# Minibinder substitutions against an Alkalibacillus SLAP domain-containing protein

The target is a SLAP domain-containing protein from Alkalibacillus.

Target sequence: MQKLVYERNWENNLAEKDRNYIEEIFDNLSFDHSRKVDFTYLWQAINHRDDLLVTAIVHNLSGEDVLFNETVVEYVGVAKNQFSLPVTLNAHTSMPWTFIFPSYKSAEKVSELVAPELE

Starting binder sequence: MSEILEKIESILEEMEETKDSEEFEKLAKQAKELIQKYVSENGGKDADIQELHVEKIILIQKHEKELEEKQ

Computed backbone of the complex, before any changes:
């Protein structure tokens, strides 16, 4: 059974409506269990420095713990970067996170996140 | 950029520079309170506050790892 958790300090950023939105999205997901790690898009924005911020739920769909350590994450056809998440993602656990892609200049389009190294 | 965002950024710079664990924890609490105030007034989807929040989490994790390595 997949469980939604929040990083210990993440809650400081959430308005109540955003938490409800995340939980509603999570409660209605169907998972593709052929993948070890998957992502569910929540929202994106561009900050004043032209960095692209993509906020998504990260899912560990496997029966083993997963650590993002300098791990490539691609926003397909848009950008990619390496990320180290602050916690190990336990088996069957999902967690929201914001992925930052610096120096983004292309038109805003919605895509999907993938972590090829963890497939 | 709002005055609250500038203040949070300044606190994060001080957190990165300080070597005193007690001062670090005081600054982290101050940043947390300002982030909560900004989110209550502006929502949590603002890109600038999301970036600062991620930076704060990374600084806290680095600080905790450094404390573990010393003892």
């Amino acid at each position: 059974m997949q469980k939604l958790v929040y990083e210990r300090n993440w809650e400081n950023n959430l308005a109540e409506k955003d938490r409800n939105y995340i939980e509603e999205i999570f409660d209605n997901l169907s998972f593709d269990h052929s993948r070890k790690v998957d992502f569910t898009y929540l929202w994106q924005a561009i900050n004043h420095r032209d960095d692209l911020l993509v906020t998504a739920i990260v899912h560990n769909l496997s029966g083993e713990d997963v650590l993002f350590n300098e791990t490539v994450v691609e926003y397909v056809g848009v950008a990619k970067n390496q990320f180290s998440l602050p916690v190990t993602l336990n088996a069957h656990t999902s967690m929201p996170w914001t992925f930052i892609f610096p120096s983004y200049k292309s038109a805003e389009k919605v895509s999907e996140l993938v972590a090829p190294e963890l497939e | 950029m709002s005055e609250i965002l500038e203040k949070i950024e300044s606190i994060l710079e001080e957190m990165e520079e300080t070597k005193d664990s007690e001062e670090f924890e005081k600054l982290a609490k101050q940043a947390k309170e300002l982030i909560q105030k900004y989110v209550s007034e502006n929502g949590g989807k603002d890109a600038d506050i999301q970036e600062l929040h991620v930076e704060k989490i990374i600084l806290i994790q680095k600080h905790e790892k450094e404390l573990e390595e010393k003892q």

All structures and binding effects here are model predictions, and experiments could show something different.

## Step 1: Ala47Gln

Binder Ala47, in helix 3, rests against target Ala45 and Asn47. Ala47Gln is predicted to render the binder less potent at binding the target. The variant cannot be placed reliably, but glutamine may be too bulky for a spot so close to the target strand. The starting design remains the baseline.

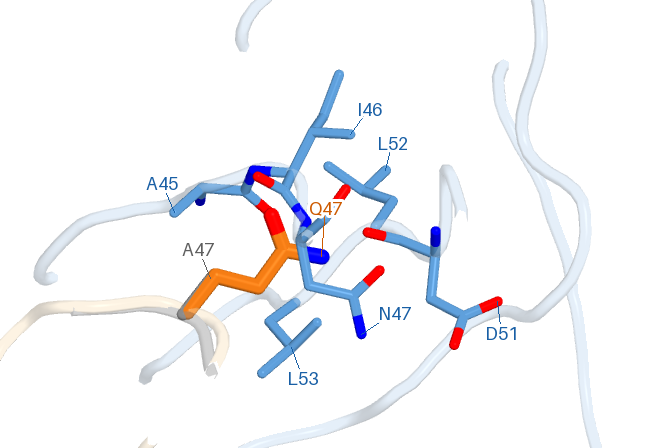
Ala47Gln overlaid on the earlier pose near target Ala45 and Asn47, with the old side chain gray, the new one orange and target residues blue. Each close-up shows one of several predicted models, with close polar atoms joined by dashes; only those that persist from model to model count as bonds in the text.

## Step 2: His53Leu

Binder His53, in helix 3, touches target Trp10, Asn12 and Asn13, and hydrogen-bonds to Asn13 and the Asn9 backbone. After His53Leu, the binder is expected to bind about as before. Leucine keeps the packing with target Trp10 and Asn13 but forms neither hydrogen bond. A new bond from binder Gln36 to the target Asn12 backbone may compensate. The baseline is unchanged.

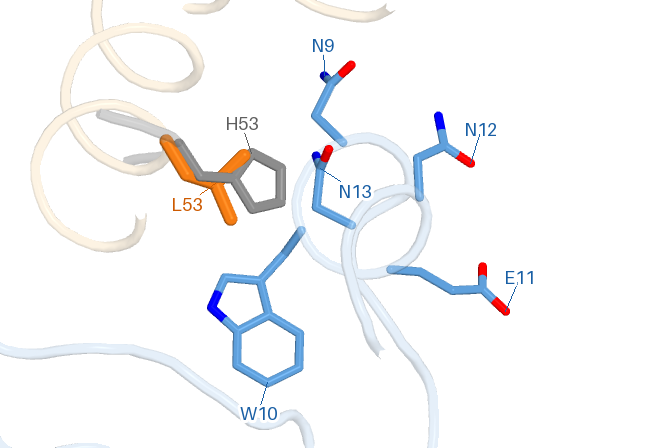
His53Leu beside target Asn9, Trp10, Asn12 and Asn13.

## Step 3: Lys32Arg + Glu51Asp + Ile57Leu

Binder Lys32, in helix 2, lies against target Asn12. In helix 3, binder Glu51 hydrogen-bonds to target Asn47, forms a salt bridge with Arg49, touches Ile100 and sits near the like-charged Asp51. Binder Ile57 contacts target Glu7, Asn9, Trp10, Pro86 and Trp97.

In the model, Lys32Arg + Glu51Asp + Ile57Leu seems unfavorable to binding and is dropped. No dependable structure emerges. Aspartate's shorter reach or leucine's different branching could matter, but no single substitution can be blamed.

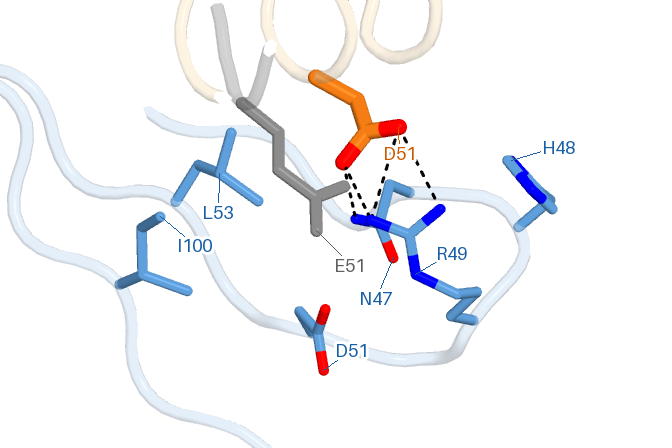
Glu51Asp with target Asn47, Arg49, Asp51 and Ile100.

## Step 4: Glu51Gln + Gln61Met

Binder Glu51 sits near both charges of target Arg49 and Asp51, while binder Gln61, further along helix 3, meets target Pro86. Once Glu51Gln + Gln61Met is introduced, the predicted interaction persists essentially unaltered.

Binder Gln51 hydrogen-bonds to target Asn47 and Asp51, and binder Met61 still meets target Pro86. Removing the charge plausibly trades a salt bridge for relief from repulsion. Neither substitution is kept.

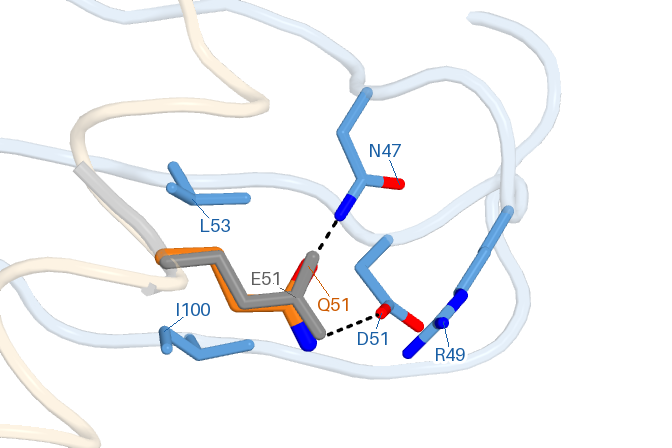
Glu51Gln among target Asn47, Arg49 and Asp51.

## Step 5: Gln36Met + Ile60His

Binder Gln36, in helix 2, leans on target Asn12, and binder Ile60, in helix 3, only grazes target Asn9. As a result of Gln36Met + Ile60His, predicted affinity increases, and both join the baseline.

Binder Met36 merely brushes target Asn12 and Asn13, as binder His60 does target Asn9, so these contacts do not explain the gain. Elsewhere, binder Val54 and Ile58 now meet target Thr98 and Trp97 respectively, suggesting that helix 3 seats more closely.

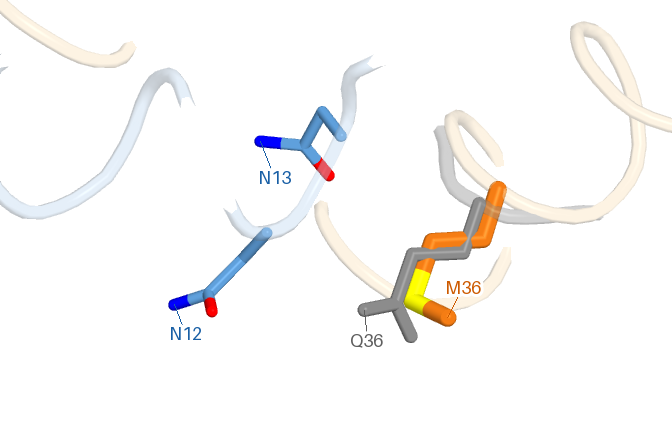
Gln36Met next to target Asn12 and Asn13.

## Step 6: Glu9Asp

Binder Glu9, in helix 1, forms a salt bridge with target Arg49. Glu9Asp renders the modelled binder less potent at binding and is discarded. The bridge survives, but binder Ile58 loses contact with target Trp97. The shorter side chain may shift the binder to keep the charges paired, and aspartate also suits helices less well.

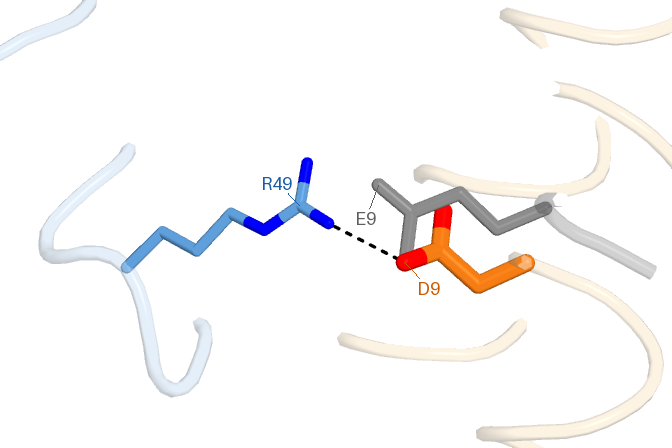
Glu9Asp with target Arg49.

## Step 7: Ile35Leu + Lys45Arg + Ile57Val

Binder Ile35, in helix 2, contacts target Asn13, and the binder's loop residue Lys45 lies along target Asp18 and Trp43. Binder Ile57 occupies the patch around target Trp10, Pro86 and Trp97. After Ile35Leu + Lys45Arg + Ile57Val, the binder is predicted to bind far more loosely.

Its placement becomes uncertain, and this step alone cannot show which of these conservative substitutions matters. The baseline stands.

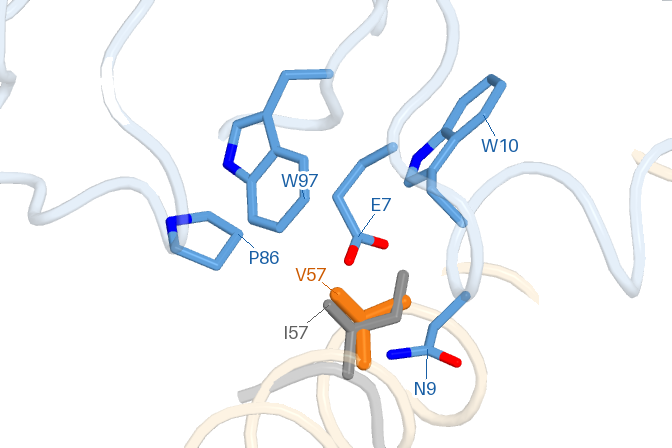
Ile57Val surrounded by target Glu7, Asn9, Trp10, Pro86 and Trp97.

## Step 8: Lys32Met + Glu51Gln

Binder Lys32 touches target Asn12, and binder Glu51 hydrogen-bonds to target Asn47 near Asp51. Placed in the baseline, Lys32Met + Glu51Gln appears unfavorable to predicted binding and is not kept. There is no trustworthy pose to inspect. Glu51Gln is tolerated in step 4, which casts suspicion on Lys32Met, but the baseline and accompanying substitution both differ there.

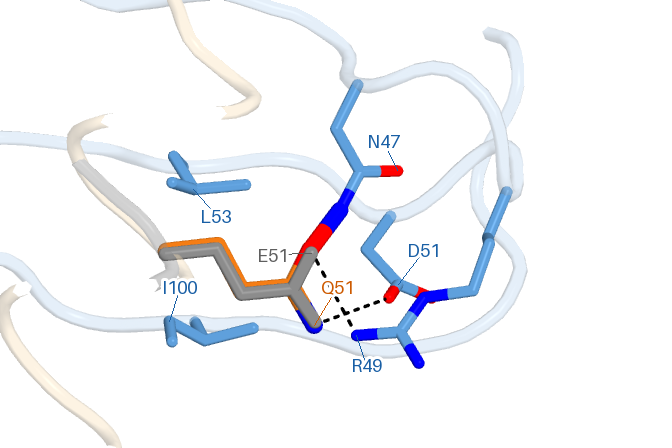
Glu51Gln near target Asn47, Arg49, Asp51 and Ile100.

## Step 9: Ala47Gly + His53Lys + Ile58Phe

All three positions lie in binder helix 3. Ala47 touches target Ala45 and Asn47, His53 contacts target Trp10 and hydrogen-bonds to target Asn13, and Ile58 meets target Trp97. Once Ala47Gly + His53Lys + Ile58Phe is introduced, the computed interaction strengthens, and all three are carried forward.

Binder Gly47 only skims the target strand, Lys53 hydrogen-bonds to the target Asn13 backbone, and Phe58 lies against target Trp97. The binder also loses its Glu9 bridge to target Arg49 and the contacts of its Gly44 and Lys45 with target Asp18. Less bulk at 47, the new backbone bond or aromatic packing could outweigh those losses, but their contributions cannot be separated.

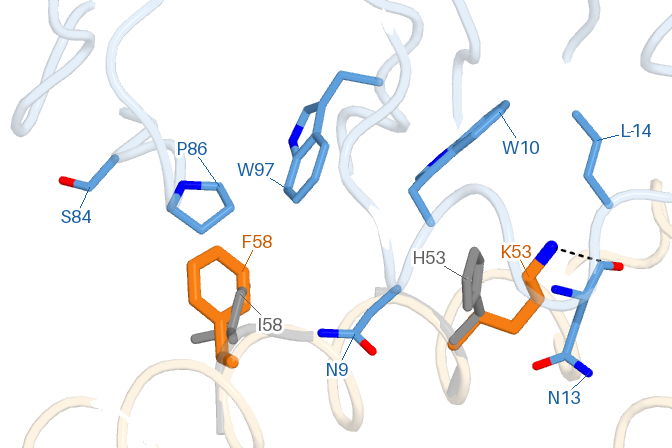
His53Lys and Ile58Phe with target Trp10, Asn13, Pro86 and Trp97.

## Step 10: Glu51Arg

Binder Glu51 pairs with target Arg49 in a salt bridge. As a result of Glu51Arg, predicted affinity decreases sharply, and glutamate stays. The model finds no convincing arrangement for the complex. A likely cause is that the reversal turns attraction to target Arg49 into repulsion while adding bulk.

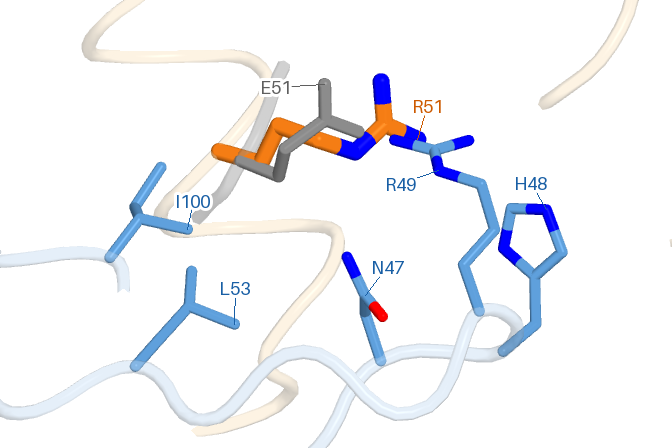
Glu51Arg overlaid on the earlier pose near target Asn47, His48 and Arg49.

## Step 11: Gly44Asn

Binder Gly44, in the loop between helices 2 and 3, makes only glancing contact with target Asp18. Gly44Asn is predicted to make the binder less potent at binding and is dropped. Asparagine both touches and hydrogen-bonds to target Asp18, so the contacts do not explain the loss. The loop may rely on backbone angles that glycine adopts more easily.

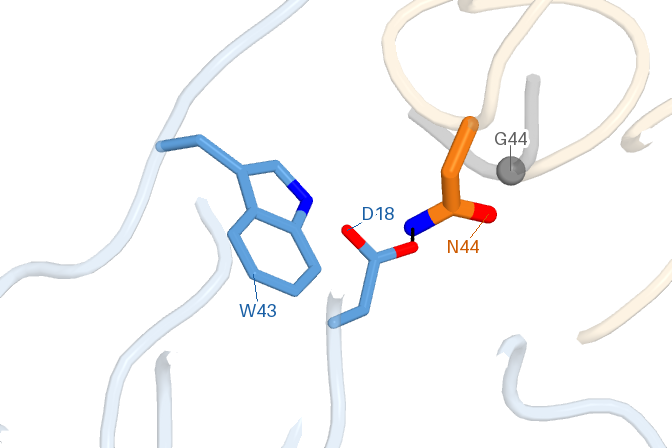
Gly44Asn beside target Asp18 and Trp43.

## Step 12: Ile35Pro

Binder Ile35 rests on target Asn13 from within helix 2. After Ile35Pro, the binder is expected to bind much more loosely, so isoleucine stays. No reliable pose is obtained. Proline lacks the amide hydrogen needed for helical hydrogen bonding and probably distorts the helix.

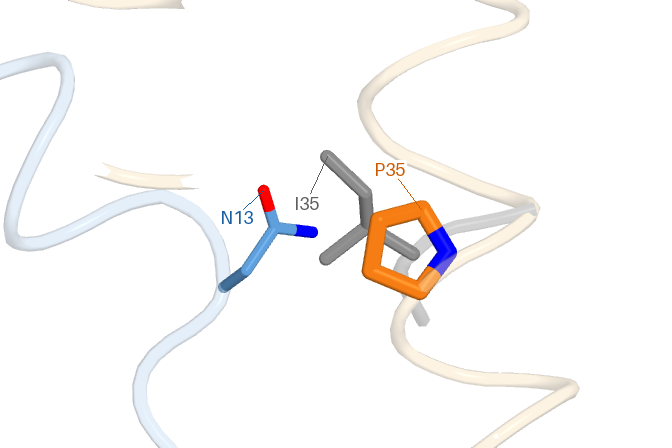
Ile35Pro overlaid on the earlier pose next to target Asn13.

## Step 13: Ile57Val

Binder Ile57 contacts target Asn9, Trp10, Pro86 and Trp97. Placed alone in the baseline, Ile57Val seems favorable to predicted binding and is adopted.

Valine keeps those partners, while binder Glu51 regains its hydrogen bond to target Asn47, though it also nears target Asp51 again. A smaller side chain that is still β-branched may let helix 3 settle better. This makes Ile57Val an unlikely cause of the loss in step 7.

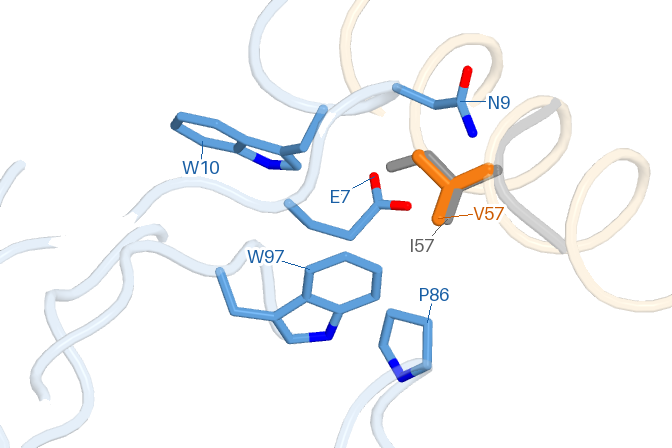
Ile57Val with target Asn9, Trp10, Pro86 and Trp97.

## Step 14: Lys45Arg

In this baseline, binder Lys45 forms a salt bridge with target Asp18 and lies against Trp43. Once Lys45Arg is introduced, the modelled interaction strengthens, and arginine is kept. It has the same partners, so the gain probably reflects better contact with them: the flat guanidinium group suits both a carboxylate and an indole ring.

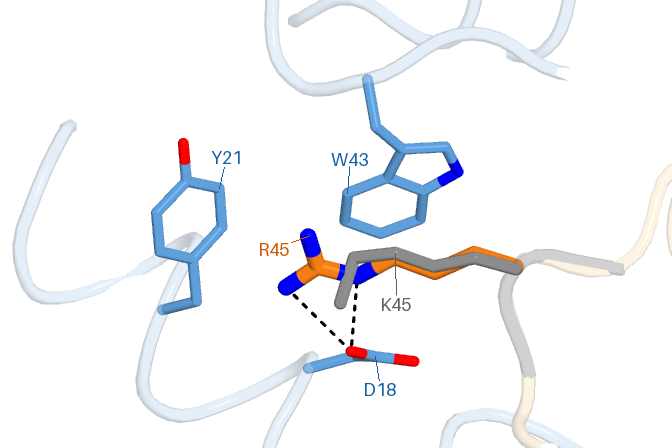
Lys45Arg with target Asp18, Tyr21 and Trp43.

## Step 15: Ile35Leu + Ser40Ala + His60Ile

Binder Ile35 touches target Asn13, binder Ser40 in helix 2 has no lasting target contact, and binder His60 now rests on target Asn9. As a result of Ile35Leu + Ser40Ala + His60Ile, computed affinity falls steeply, and the baseline is retained. The structure is too uncertain to interpret, although Ile35Leu is shared with step 7.

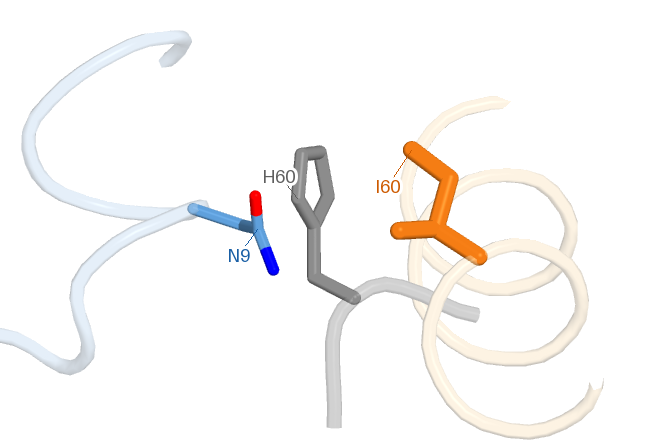
His60Ile beside target Asn9.

## Step 16: Ile35Leu + His60Ile

This step leaves binder Ser40 alone and again replaces Ile35 and His60, which touch target Asn13 and Asn9 respectively. Ile35Leu + His60Ile is predicted to render the binder far less potent at binding, and the pair is discarded. The pose is again unresolved, and the loss evidently does not require Ser40Ala.

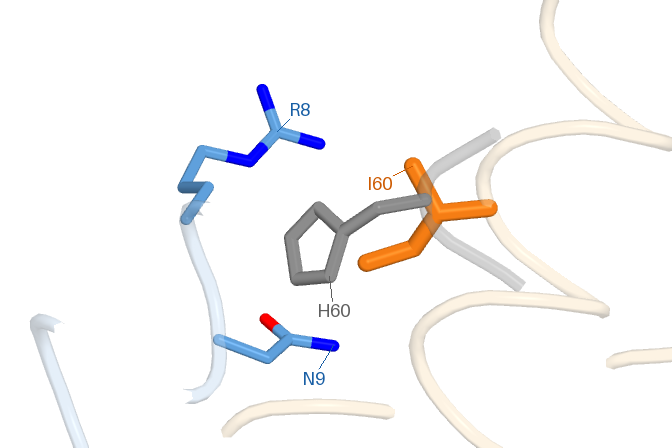
His60Ile near target Arg8 and Asn9.

## Step 17: Ile35Leu

Only binder Ile35, against target Asn13, changes here. After Ile35Leu, the binder is predicted to bind far more loosely, so the baseline keeps isoleucine.

Moving one methyl group is thus enough for a large loss, and could account for steps 7, 15 and 16. Without a dependable pose the reason is tentative: leucine's γ-branched shape may fit poorly against target Asn13 or between the binder's own helices.

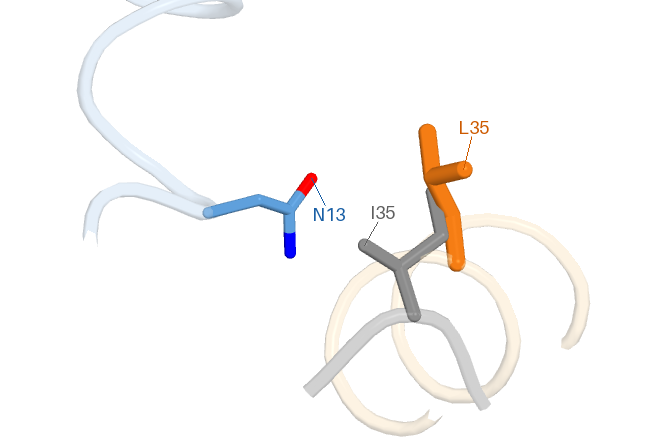
Ile35Leu overlaid on the earlier pose beside target Asn13.

## Step 18: Phe58Met

Binder Phe58 lies against target Pro86 and Trp97. In the model, Phe58Met seems largely inconsequential for binding. Methionine keeps the contact with target Trp97 but not Pro86, suggesting that a sizeable hydrophobic side chain is enough and a ring is optional. Phenylalanine stays in the baseline.

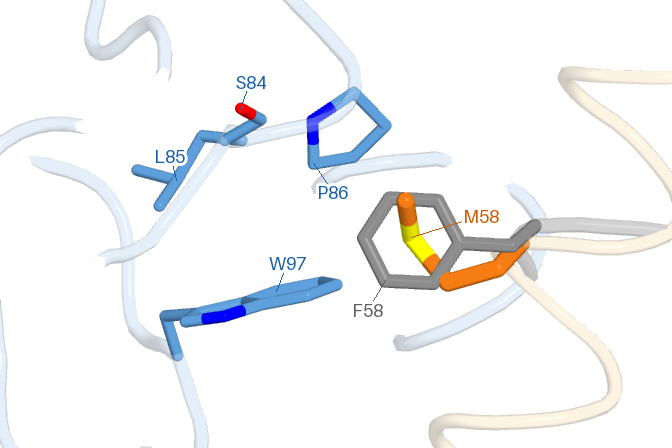
Phe58Met with target Ser84, Leu85, Pro86 and Trp97.

## Step 19: Ser40Ala

Binder Ser40 has no consistent partner on the target. Once Ser40Ala is introduced, the predicted interaction remains about the same. Alanine does not engage the target either, which probably explains the indifference. Serine is retained.

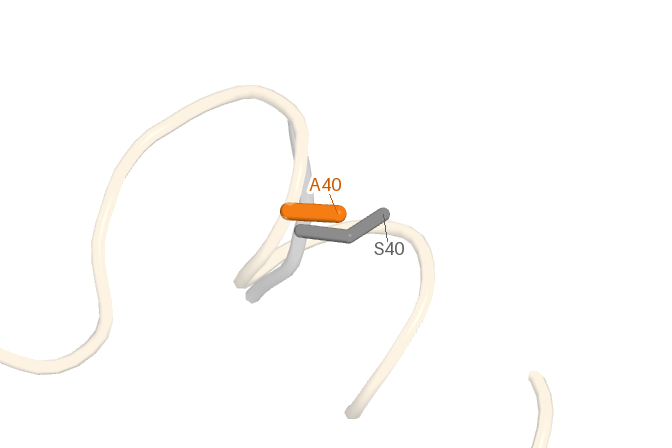
Ser40Ala, with no target residue near enough to draw.

## Overall best design

The best design is the baseline reached in step 14. It carries Gln36Met + Lys45Arg + Ala47Gly + His53Lys + Ile57Val + Ile58Phe + Ile60His and is predicted to bind far better than the starting binder, with a confidently modelled interface.

Final binder sequence: MSEILEKIESILEEMEETKDSEEFEKLAKQAKELIMKYVSENGGRDGDIQELKVEKVFLHQKHEKELEEKQ

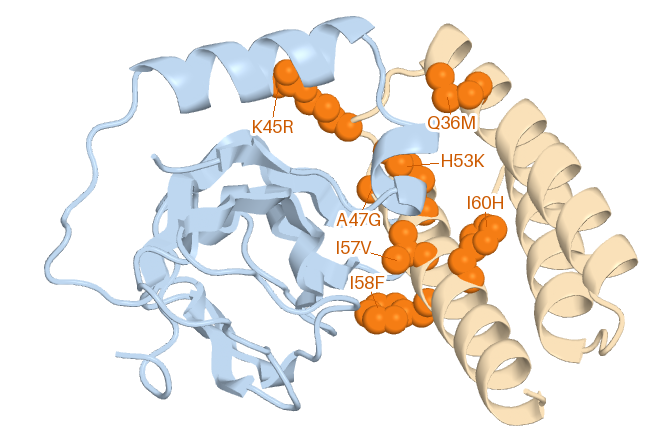
The whole final complex, with the target pale blue, the binder pale orange and side chains that differ from the start as orange spheres.

## What this target wants from a binder

The predictions favor a helix 3 that presents a hydrophobic face to the target surface formed by Trp10, Pro86, Trp97 and Ile100. Binder Val54, Val57 and Phe58 supply it, flanked by His60 on target Asn9 and Gln61 on target Pro86. Valine is preferred to isoleucine at binder position 57, while 58 accepts phenylalanine or methionine.

Earlier in that helix, the modelled contacts are mostly polar. Binder Asp48 hydrogen-bonds to target His48, and binder Gln50 to target Thr55 and Thr98, though neither is varied. Binder Glu51 pairs with target Asn47 and Arg49, and binder Lys53 reaches the target Asn13 backbone. A small residue appears to suit binder position 47.

In the binder's loop, the predictions favor glycine at 44 and arginine at 45, facing target Asp18 and Trp43. In helix 2, they strongly favor isoleucine at 35, with binder Lys32 and Met36 also lining target Asn12 and Asn13. The binder's Met36, Gly47, Lys53, Phe58 and His60 arrive in groups, so their individual benefits are unproven.

The binder substitutions predicted to cost most are leucine or proline at 35 and arginine at 51. Glutamine at 47, asparagine at 44 and aspartate at 9 are also disfavored, the last two even though they gain or keep a polar contact with the target.